Target, a histidine triad (HIT) family protein from Agitococcus: MPTIFEKIIAGQAPCHKIAETNLALAFLDIRPLSKGHTLVIPKRHSLDLLAIEQHDLFAVMDLAQQVAKRQMTVLAADGITVWQHNRKAGGQDVFHFHTHVIPRWNGKKLNRPAPLATQQELAALAQLLQF

Starting minibinder: MELFRVRIKINENSYVLIIIEEDGDEYTVYVDWYNDEGKSDSFSYVHKSAEEAYIDAARQIDYLKGTDEFEKIDPSLSPEERLKILAEKYEDPQ

A model of the two together, with the target as the first chain:
């Protein structure tokens, strides 16, 4: 069942790409909890942590680690939060496995609510973070 | 109560319907994606004011079109008026 992430992979919905490998894609969350909040997904659809195949899981987490290191360097983050939610009860809102990589700064709370960022802000961040 | 709606064409085979509904003290922006087979995805975002909902809907249009036109519309106008101007520019007449 296609989700917004399948549309993004297919080029049928806008995204601000950070990095892409053979098995995984990293792009900015349009409603960022913090500056640079990034999603990392497998290109092959998998519902959640329970369903994803090992090769895809490793590719996603490898890319997530690279994103986190880039955020620490480029954005001078003080730390990184990594979230991954499974099923509605676990807080999952798009039914395609995705890992959130959220840069953090000492003394700064997450954006709650997280309003939709401007396209100019996202494009500029993607240009800085892309690899 | 429906406060606003617009249909935004994505490509020849798909569009997005953006709707704002008021229910009591809550204002919900619905973002519904459609393709040839019907509704393919749906999102909702709840706000505490109509103005926040109008701004969110306008930024949804900008997201879909890859622009920041809302930011450029006369700031002396209300968010609702600015949203309507933006929507008129990009709406799919279907």
């Amino acid at each position: 069942m296609p989700t917004i992430f399948e549309k993004i992979i297919a080029g049928q919905a806008p995204c601000h790409k950070i990095a892409e490998t053979n098995l995984a894609l990293a792009f900015l969350d349009i409603r960022p909890l913090s500056k640079g909040h990034t999603l990392v997904i497998p290109k092959r659809h998998s519902l959640d942590l329970l369903a994803i195949e090992q090769h895809d899981l490793f590719a996603v987490m490898d890319l997530a680690q690279q994103v986190a290191k880039r955020q620490m360097t480029v954005l001078a983050a003080d730390g990184i939060t990594v979230w991954q939610h499974n099923r509605k009860a676990g807080g999952q809102d798009v039914f395609h496995f995705h890992t959130h990589v959220i840069p953090r700064w000492n003394g700064k709370k997450l954006n709650r609510p997280a309003p939709l960022a401007t396209q100019q802000e996202l494009a500029a961040l993607a240009q800085l973070l892309q690899f | 109560m429906e406060l606003f709606r617009v249909r935004i064409k994505i490509n020849e085979n798909s569009y997005v319907l953006i709707i704002i509904e008021e229910d009591g003290d809550e204002y919900t922006v619905y973002v519904d994606w459609y393709n040839d087979e019907g509704k393919s995805d749906s999102f909702s975002y709840v706000h505490k004011s109509a103005e926040e909902a109008y701004i969110d809907a306008a930024r949804q249009i900008d997201y879909l079109k890859g622009t920041d036109e809302f930011e450029k519309i006369d700031p002396s106008l209300s968010p609702e008026e600015r949203l309507k101007i933006l929507a008129e520019k990009y709406e799919d007449p279907q």

The binder's sheet meets target I4, K7, A13 and R31, while its helix and the following loop reach target P14, I30, L116, Q119 and Q120. All structures and binding changes here are computed, not observed. Edited positions belong to the binder, and the starting design is the first running best.

## Trial 1

The edits are R to Y at position 59, Q to H at 60, D to E at 62 and G to P at 66. Helix residues R59 and Q60 touch target L116, R59 also hydrogen-bonding to its backbone; helix D62 and loop G66 graze target Q119. Can this variant out-bind the running best?

No, it is predicted to fall far short, with no reliable pose. Losing R59's hydrogen bond may contribute.

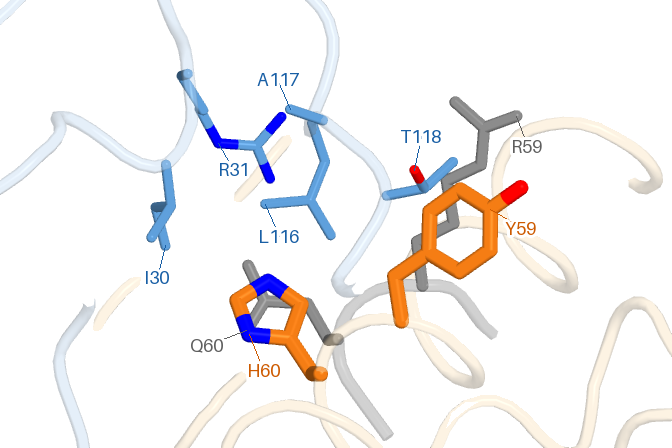
R to Y at 59 and Q to H at 60 near target L116, with old side chains gray, new ones orange and target residues blue. Throughout, dashed lines are the polar contacts of just the one model drawn; a bond that most other predictions lack is treated as absent in the text.

## Trial 2

Strand residue D41 hydrogen-bonds to target I4's backbone, and loop E71 brushes target T118. Would D to E at position 41 with E to Y at 71 disrupt binding?

Yes, predicted binding weakens. E41 rests on target T3, Y71 on target T118 and S40 on target M1, perhaps too little to replace the lost backbone bond.

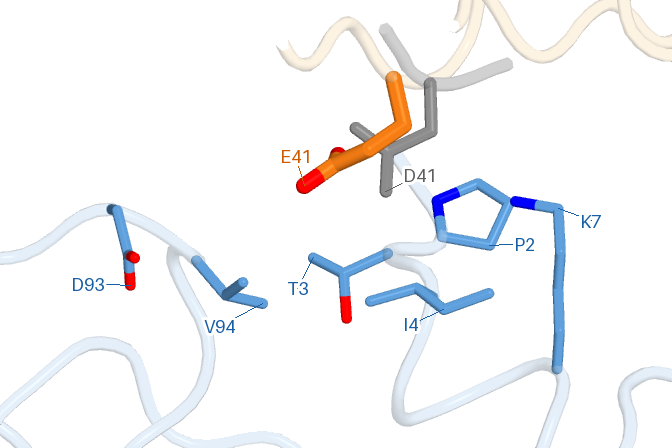
D to E at 41, near target T3 and I4.

## Trial 3

The edits are S to Y at position 40, F to M at 43, D to L at 62 and D to N at 68. On the sheet, S40 hydrogen-bonds to target K7 and F43 touches target I4. D62 grazes target Q119; loop D68 bonds to the backbone there and at Q120. Would you keep this variant or drop it?

Drop it; predicted binding suffers badly. No dependable pose emerges, and no single edit can be blamed.

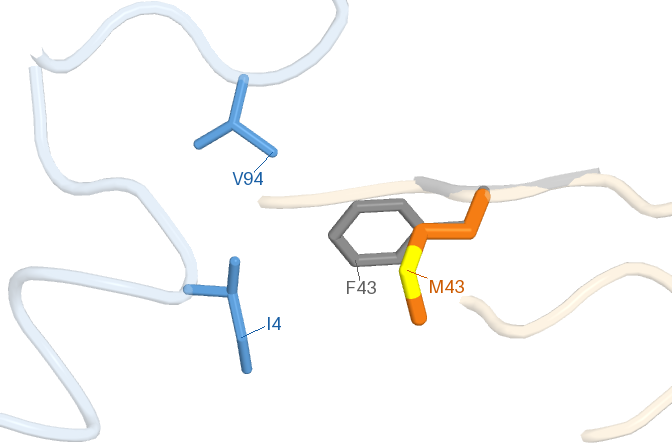
F to M at 43, overlaid on the earlier pose beside target I4 and V94.

## Trial 4

Strand residues F43 and Y45 lie against target I4 and R31, respectively. Is F to W at position 43 with Y to L at 45 at least as good as the running best?

No, it is predicted to be far weaker, without a trustworthy pose. Both side chains may need their original shapes.

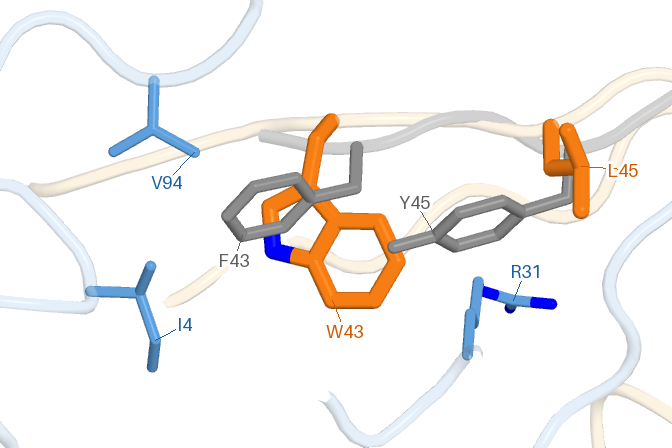
F to W at 43 and Y to L at 45, near target I4 and R31.

## Trial 5

Helix residue L64 skims target P14, and E71 skims target T118. Can L to S at position 64 with E to R at 71 beat the running best?

No, modelled binding falls sharply and the pose is uncertain. Such faint contacts don't explain it, though leucine might support the binder's fold.

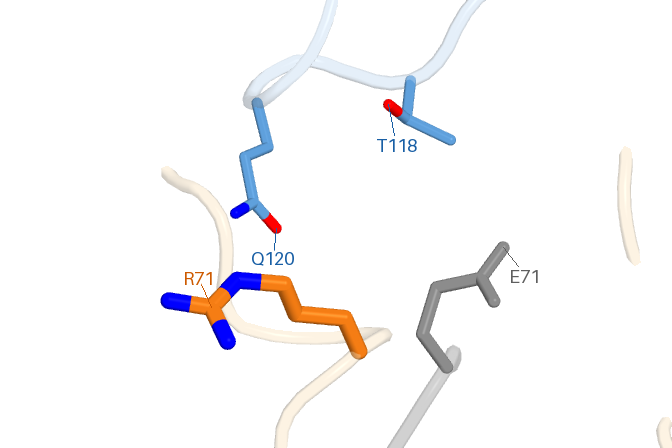
E to R at 71, near target T118 and Q120.

## Trial 6

S40 hydrogen-bonds to target K7, and Y45 leans on target R31. Would S to A at position 40 with Y to F at 45 disrupt binding?

Yes, severely in the prediction, which finds no convincing pose. Each edit removes a hydroxyl, so either could matter.

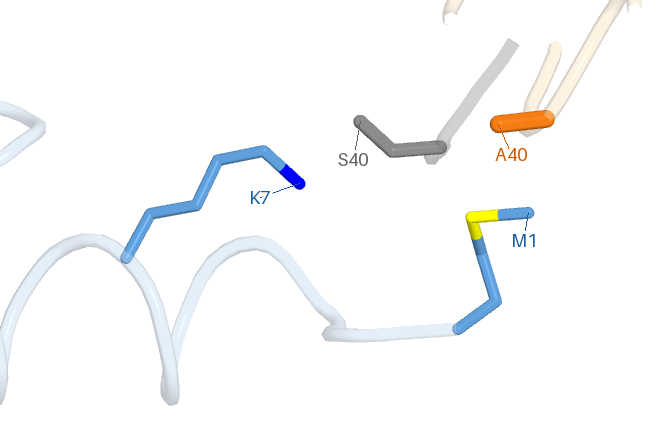
S to A at 40, near target M1 and K7.

## Trial 7

Strand residue V29 has no consistent target contact, while S40 bonds to target K7. Would you keep V to L at position 29 with S to G at 40?

Either way; predicted binding hardly shifts, and the running best stays. L29 grazes target R31, G40 grazes target M1, and Y45 gains a hydrogen bond to R31. S40's bond seems dispensable here, perhaps offset by that gain.

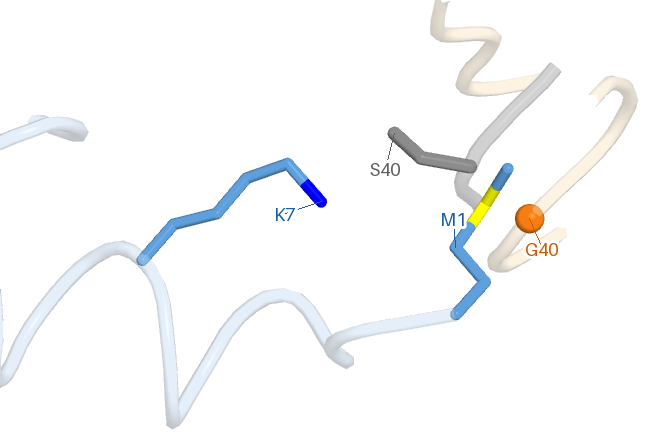
S to G at 40, near target M1 and K7.

## Trial 8

The edits are S to F at position 40, D to S at 41, Q to A at 60 and Y to F at 63. The first three touch target K7, I4 and L116, respectively. Helix Y63 contacts target P14, I30 and Q119 and hydrogen-bonds to P14's backbone. Does this variant at least match the running best?

No, it is predicted to fall well below, with no settled pose. Too many polar groups may disappear together.

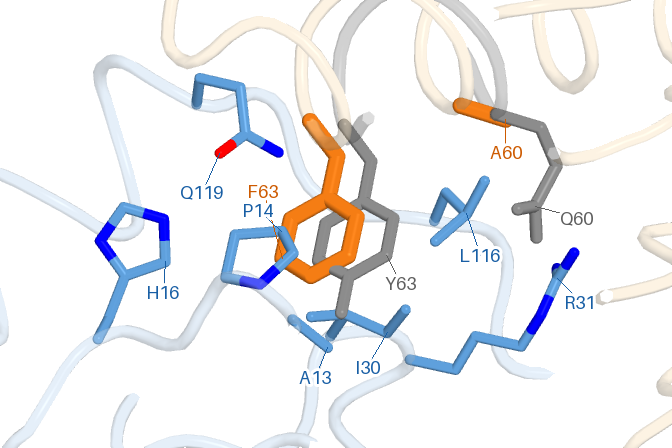
Y to F at 63 and Q to A at 60, near target P14, I30 and L116.

## Trial 9

The edits are S to Y at position 40, F to Y at 43, Y to F at 63 and D to E at 68. The originals meet target K7, I4, P14 and Q120, respectively. Can this variant out-bind the running best?

No, predicted binding is much poorer, with no reliable pose. Every variant with a ring at 40 has fared badly, suggesting crowding, but each carries other edits.

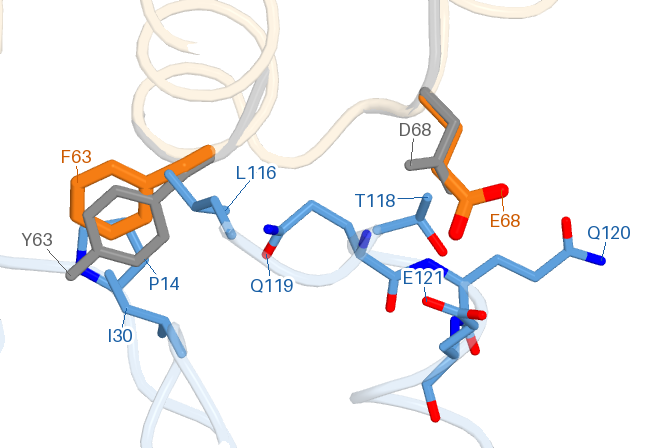
Y to F at 63 and D to E at 68, overlaid on the earlier pose near target P14 and Q120.

## Trial 10

Q60 sits against target L116. Would Q to M at position 60 disrupt binding?

No, it enhances predicted binding and becomes the running best. M60 still touches L116, and a flexible nonpolar chain probably suits leucine better than an amide does. R59 gains contact with target T118, while D68 loses its hydrogen bonds and keeps only its packing on target Q120.

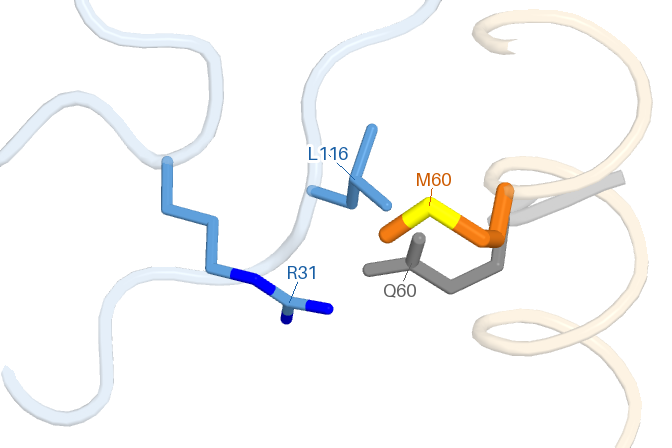
Q to M at 60, near target R31 and L116.

## Trial 11

Loop residue G66 now makes no lasting target contact. Would you keep G to I at position 66?

Drop it; modelled binding suffers greatly and no clear pose remains. Contacts offer no explanation, though a branched residue might strain this version of the loop.

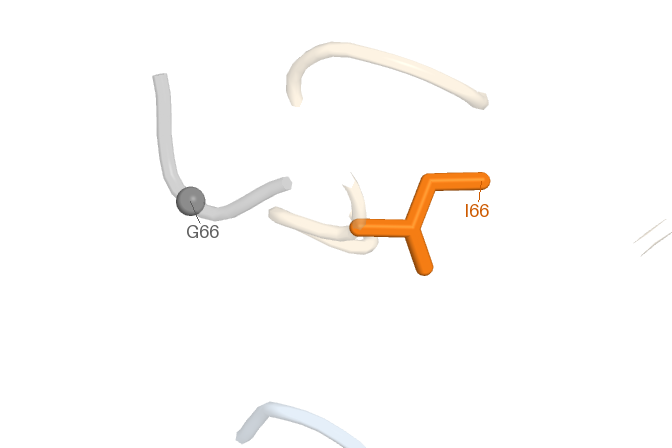
G to I at 66, overlaid on the earlier pose, with no target residue close enough to draw.

## Trial 12

The edits are F to L at position 43, D to N at 56, D to E at 68 and E to Y at 71. Helix D56 forms a salt bridge with target R31; the others touch target I4, Q120 and T118, respectively. Is this variant at least as good as the running best?

No, it is predicted to be far worse, lacking a dependable pose. Neutralizing D56 is one plausible cause.

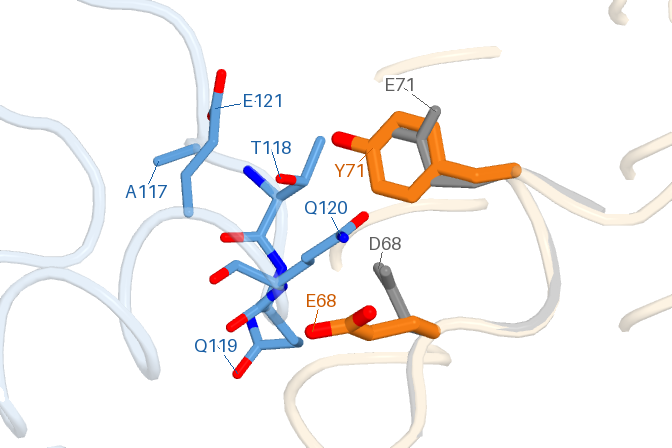
E to Y at 71 and D to E at 68, overlaid on the earlier pose near target T118 and Q120.

## Trial 13

D41 bonds to target I4's backbone, and D68 rests on target Q120. Can D to E at position 41 with D to N at 68 out-bind the running best?

Yes, it is predicted to, and both edits carry forward. E41 keeps the backbone bond, packs against target T3 and I4, and forms a salt bridge with target K7. N68 hydrogen-bonds to Q120. Glutamate's reach and asparagine's donor group may both help, but each appeared earlier in a weaker variant, so context seems to matter.

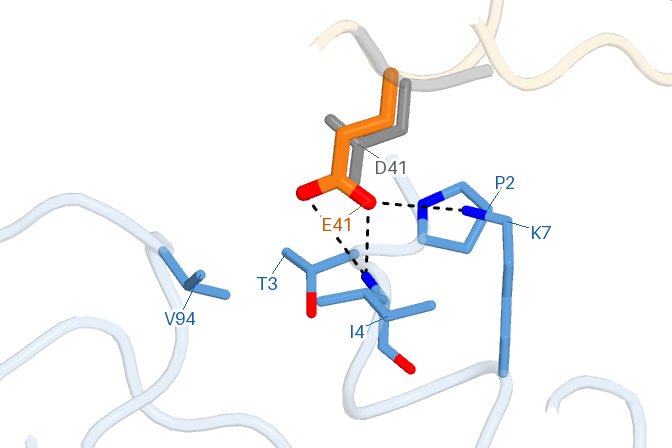
D to E at 41, near target T3, I4 and K7.

## Trial 14

The edits are I to M at position 10, T to I at 28, N to D at 35 and G to I at 66. Strand residue I10 grazes target Q12; strand T28 and loop residues N35 and G66 have no regular target contact. Would these edits disrupt binding?

No, predicted binding improves, and all four join the running best. I66 packs against target P14, M10 brushes target Q12 and P14, and D35 brushes target P2. I28 stays clear, and E41 loses its salt bridge. Nonpolar cover on P14 may help, but I66 alone was unfavorable in trial 11, so it probably depends on the other changes made since.

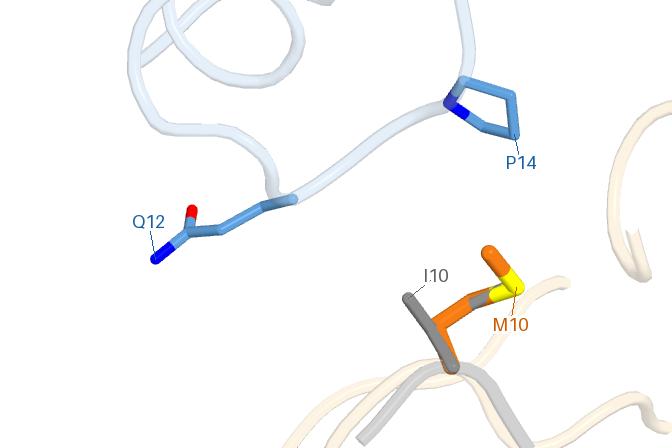
I to M at 10, near target Q12 and P14.

## Trial 15

D56 pairs with target R31. Would you keep D to E at position 56?

Drop it; predicted binding suffers heavily. The salt bridge survives, but E41 stops packing on target I4. That hardly explains so large a loss; the longer chain may nudge the binder out of position.

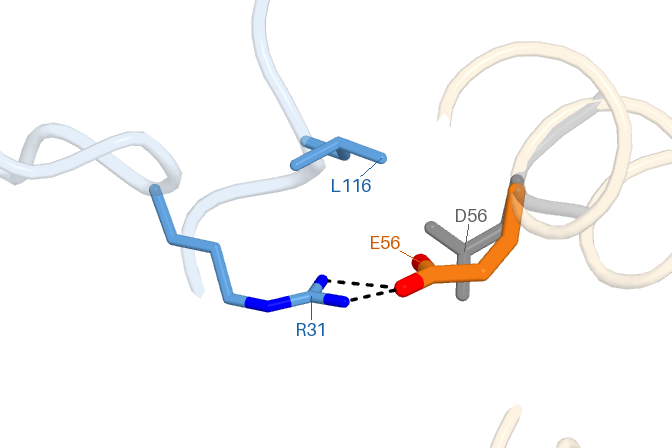
D to E at 56, near target R31 and L116.

## Trial 16

D56 pairs with target R31, and D62 skims target Q119. Does D to R at position 56 with D to E at 62 at least match the running best?

No, it is predicted to fall far short, with no credible pose. Arginine facing arginine probably turns attraction into repulsion.

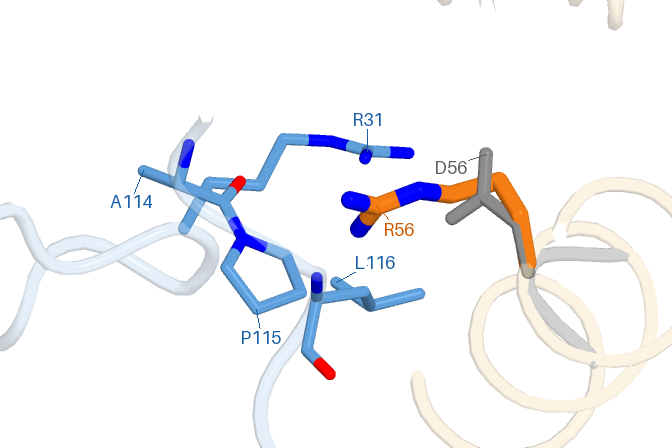
D to R at 56, overlaid on the earlier pose near target R31.

## Trial 17

E41 touches target T3 and bonds to I4's backbone; N68 bonds to target Q120. Can E to Y at position 41 with N to A at 68 beat the running best?

No, computed binding drops steeply, leaving the pose unresolved. Both hydrogen bonds are likely forfeited.

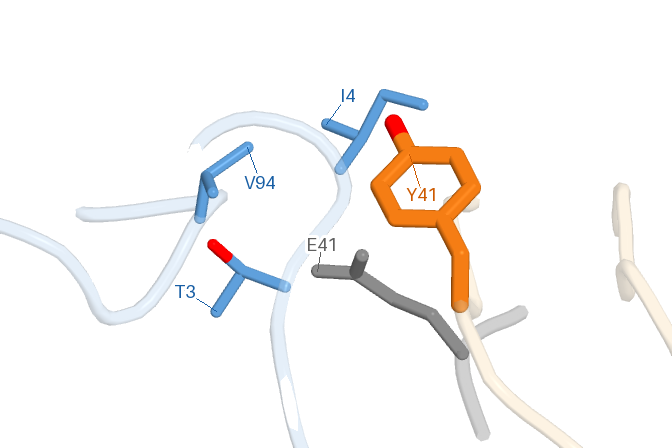
E to Y at 41, near target T3 and I4.

## Trial 18

D62 grazes target Q119, and Y63 bonds to target P14's backbone. Would D to E at position 62 with Y to F at 63 disrupt binding?

Yes, predicted binding declines. E62 still grazes Q119, and F63 keeps the ring contacts but lacks the bonding hydroxyl, a likely cost. D35 gains a salt bridge with target K7, while R59 loses its bond to target L116 and E71 its contact with target T118.

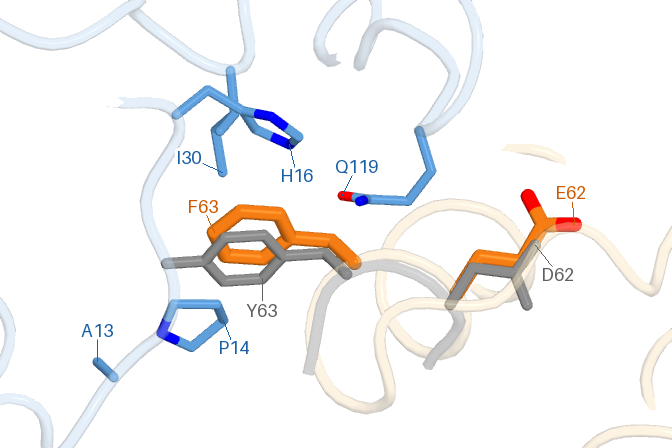
Y to F at 63 and D to E at 62, near target P14, I30 and Q119.

## What this target wants

The overall best comes from trial 14 and carries the edits of trials 10 and 13 too. It has a confidently modelled interface and is predicted to bind far better than the start.

Final design: MELFRVRIKMNENSYVLIIIEEDGDEYIVYVDWYDDEGKSESFSYVHKSAEEAYIDAARMIDYLKITNEFEKIDPSLSPEERLKILAEKYEDPQ

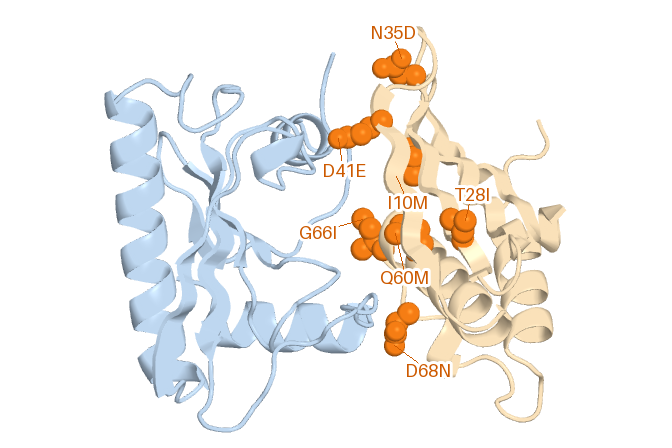
The final complex, with the target pale blue, the binder pale orange and changed side chains as orange spheres.

The predictions favor aromatic binder residues W33 and F43 around target I4, with E41 bonding to its backbone. Target R31 suits Y45 and the short acid D56. Target L116 suits nonpolar M60, the only improvement isolated, alongside hydrogen-bonding R59. At target P14 the favored arrangement is Y63 with its hydroxyl, plus I66 in the final context, while N68 offers an amide to target Q120.

The predictions argue against lengthening D56 or adding I66 in isolation. Less certainly, since these edits came in groups, they disfavor removing or reversing the charge at 56, rings at 40 or 41, replacing F43 or Y45, and losing Y63's hydroxyl.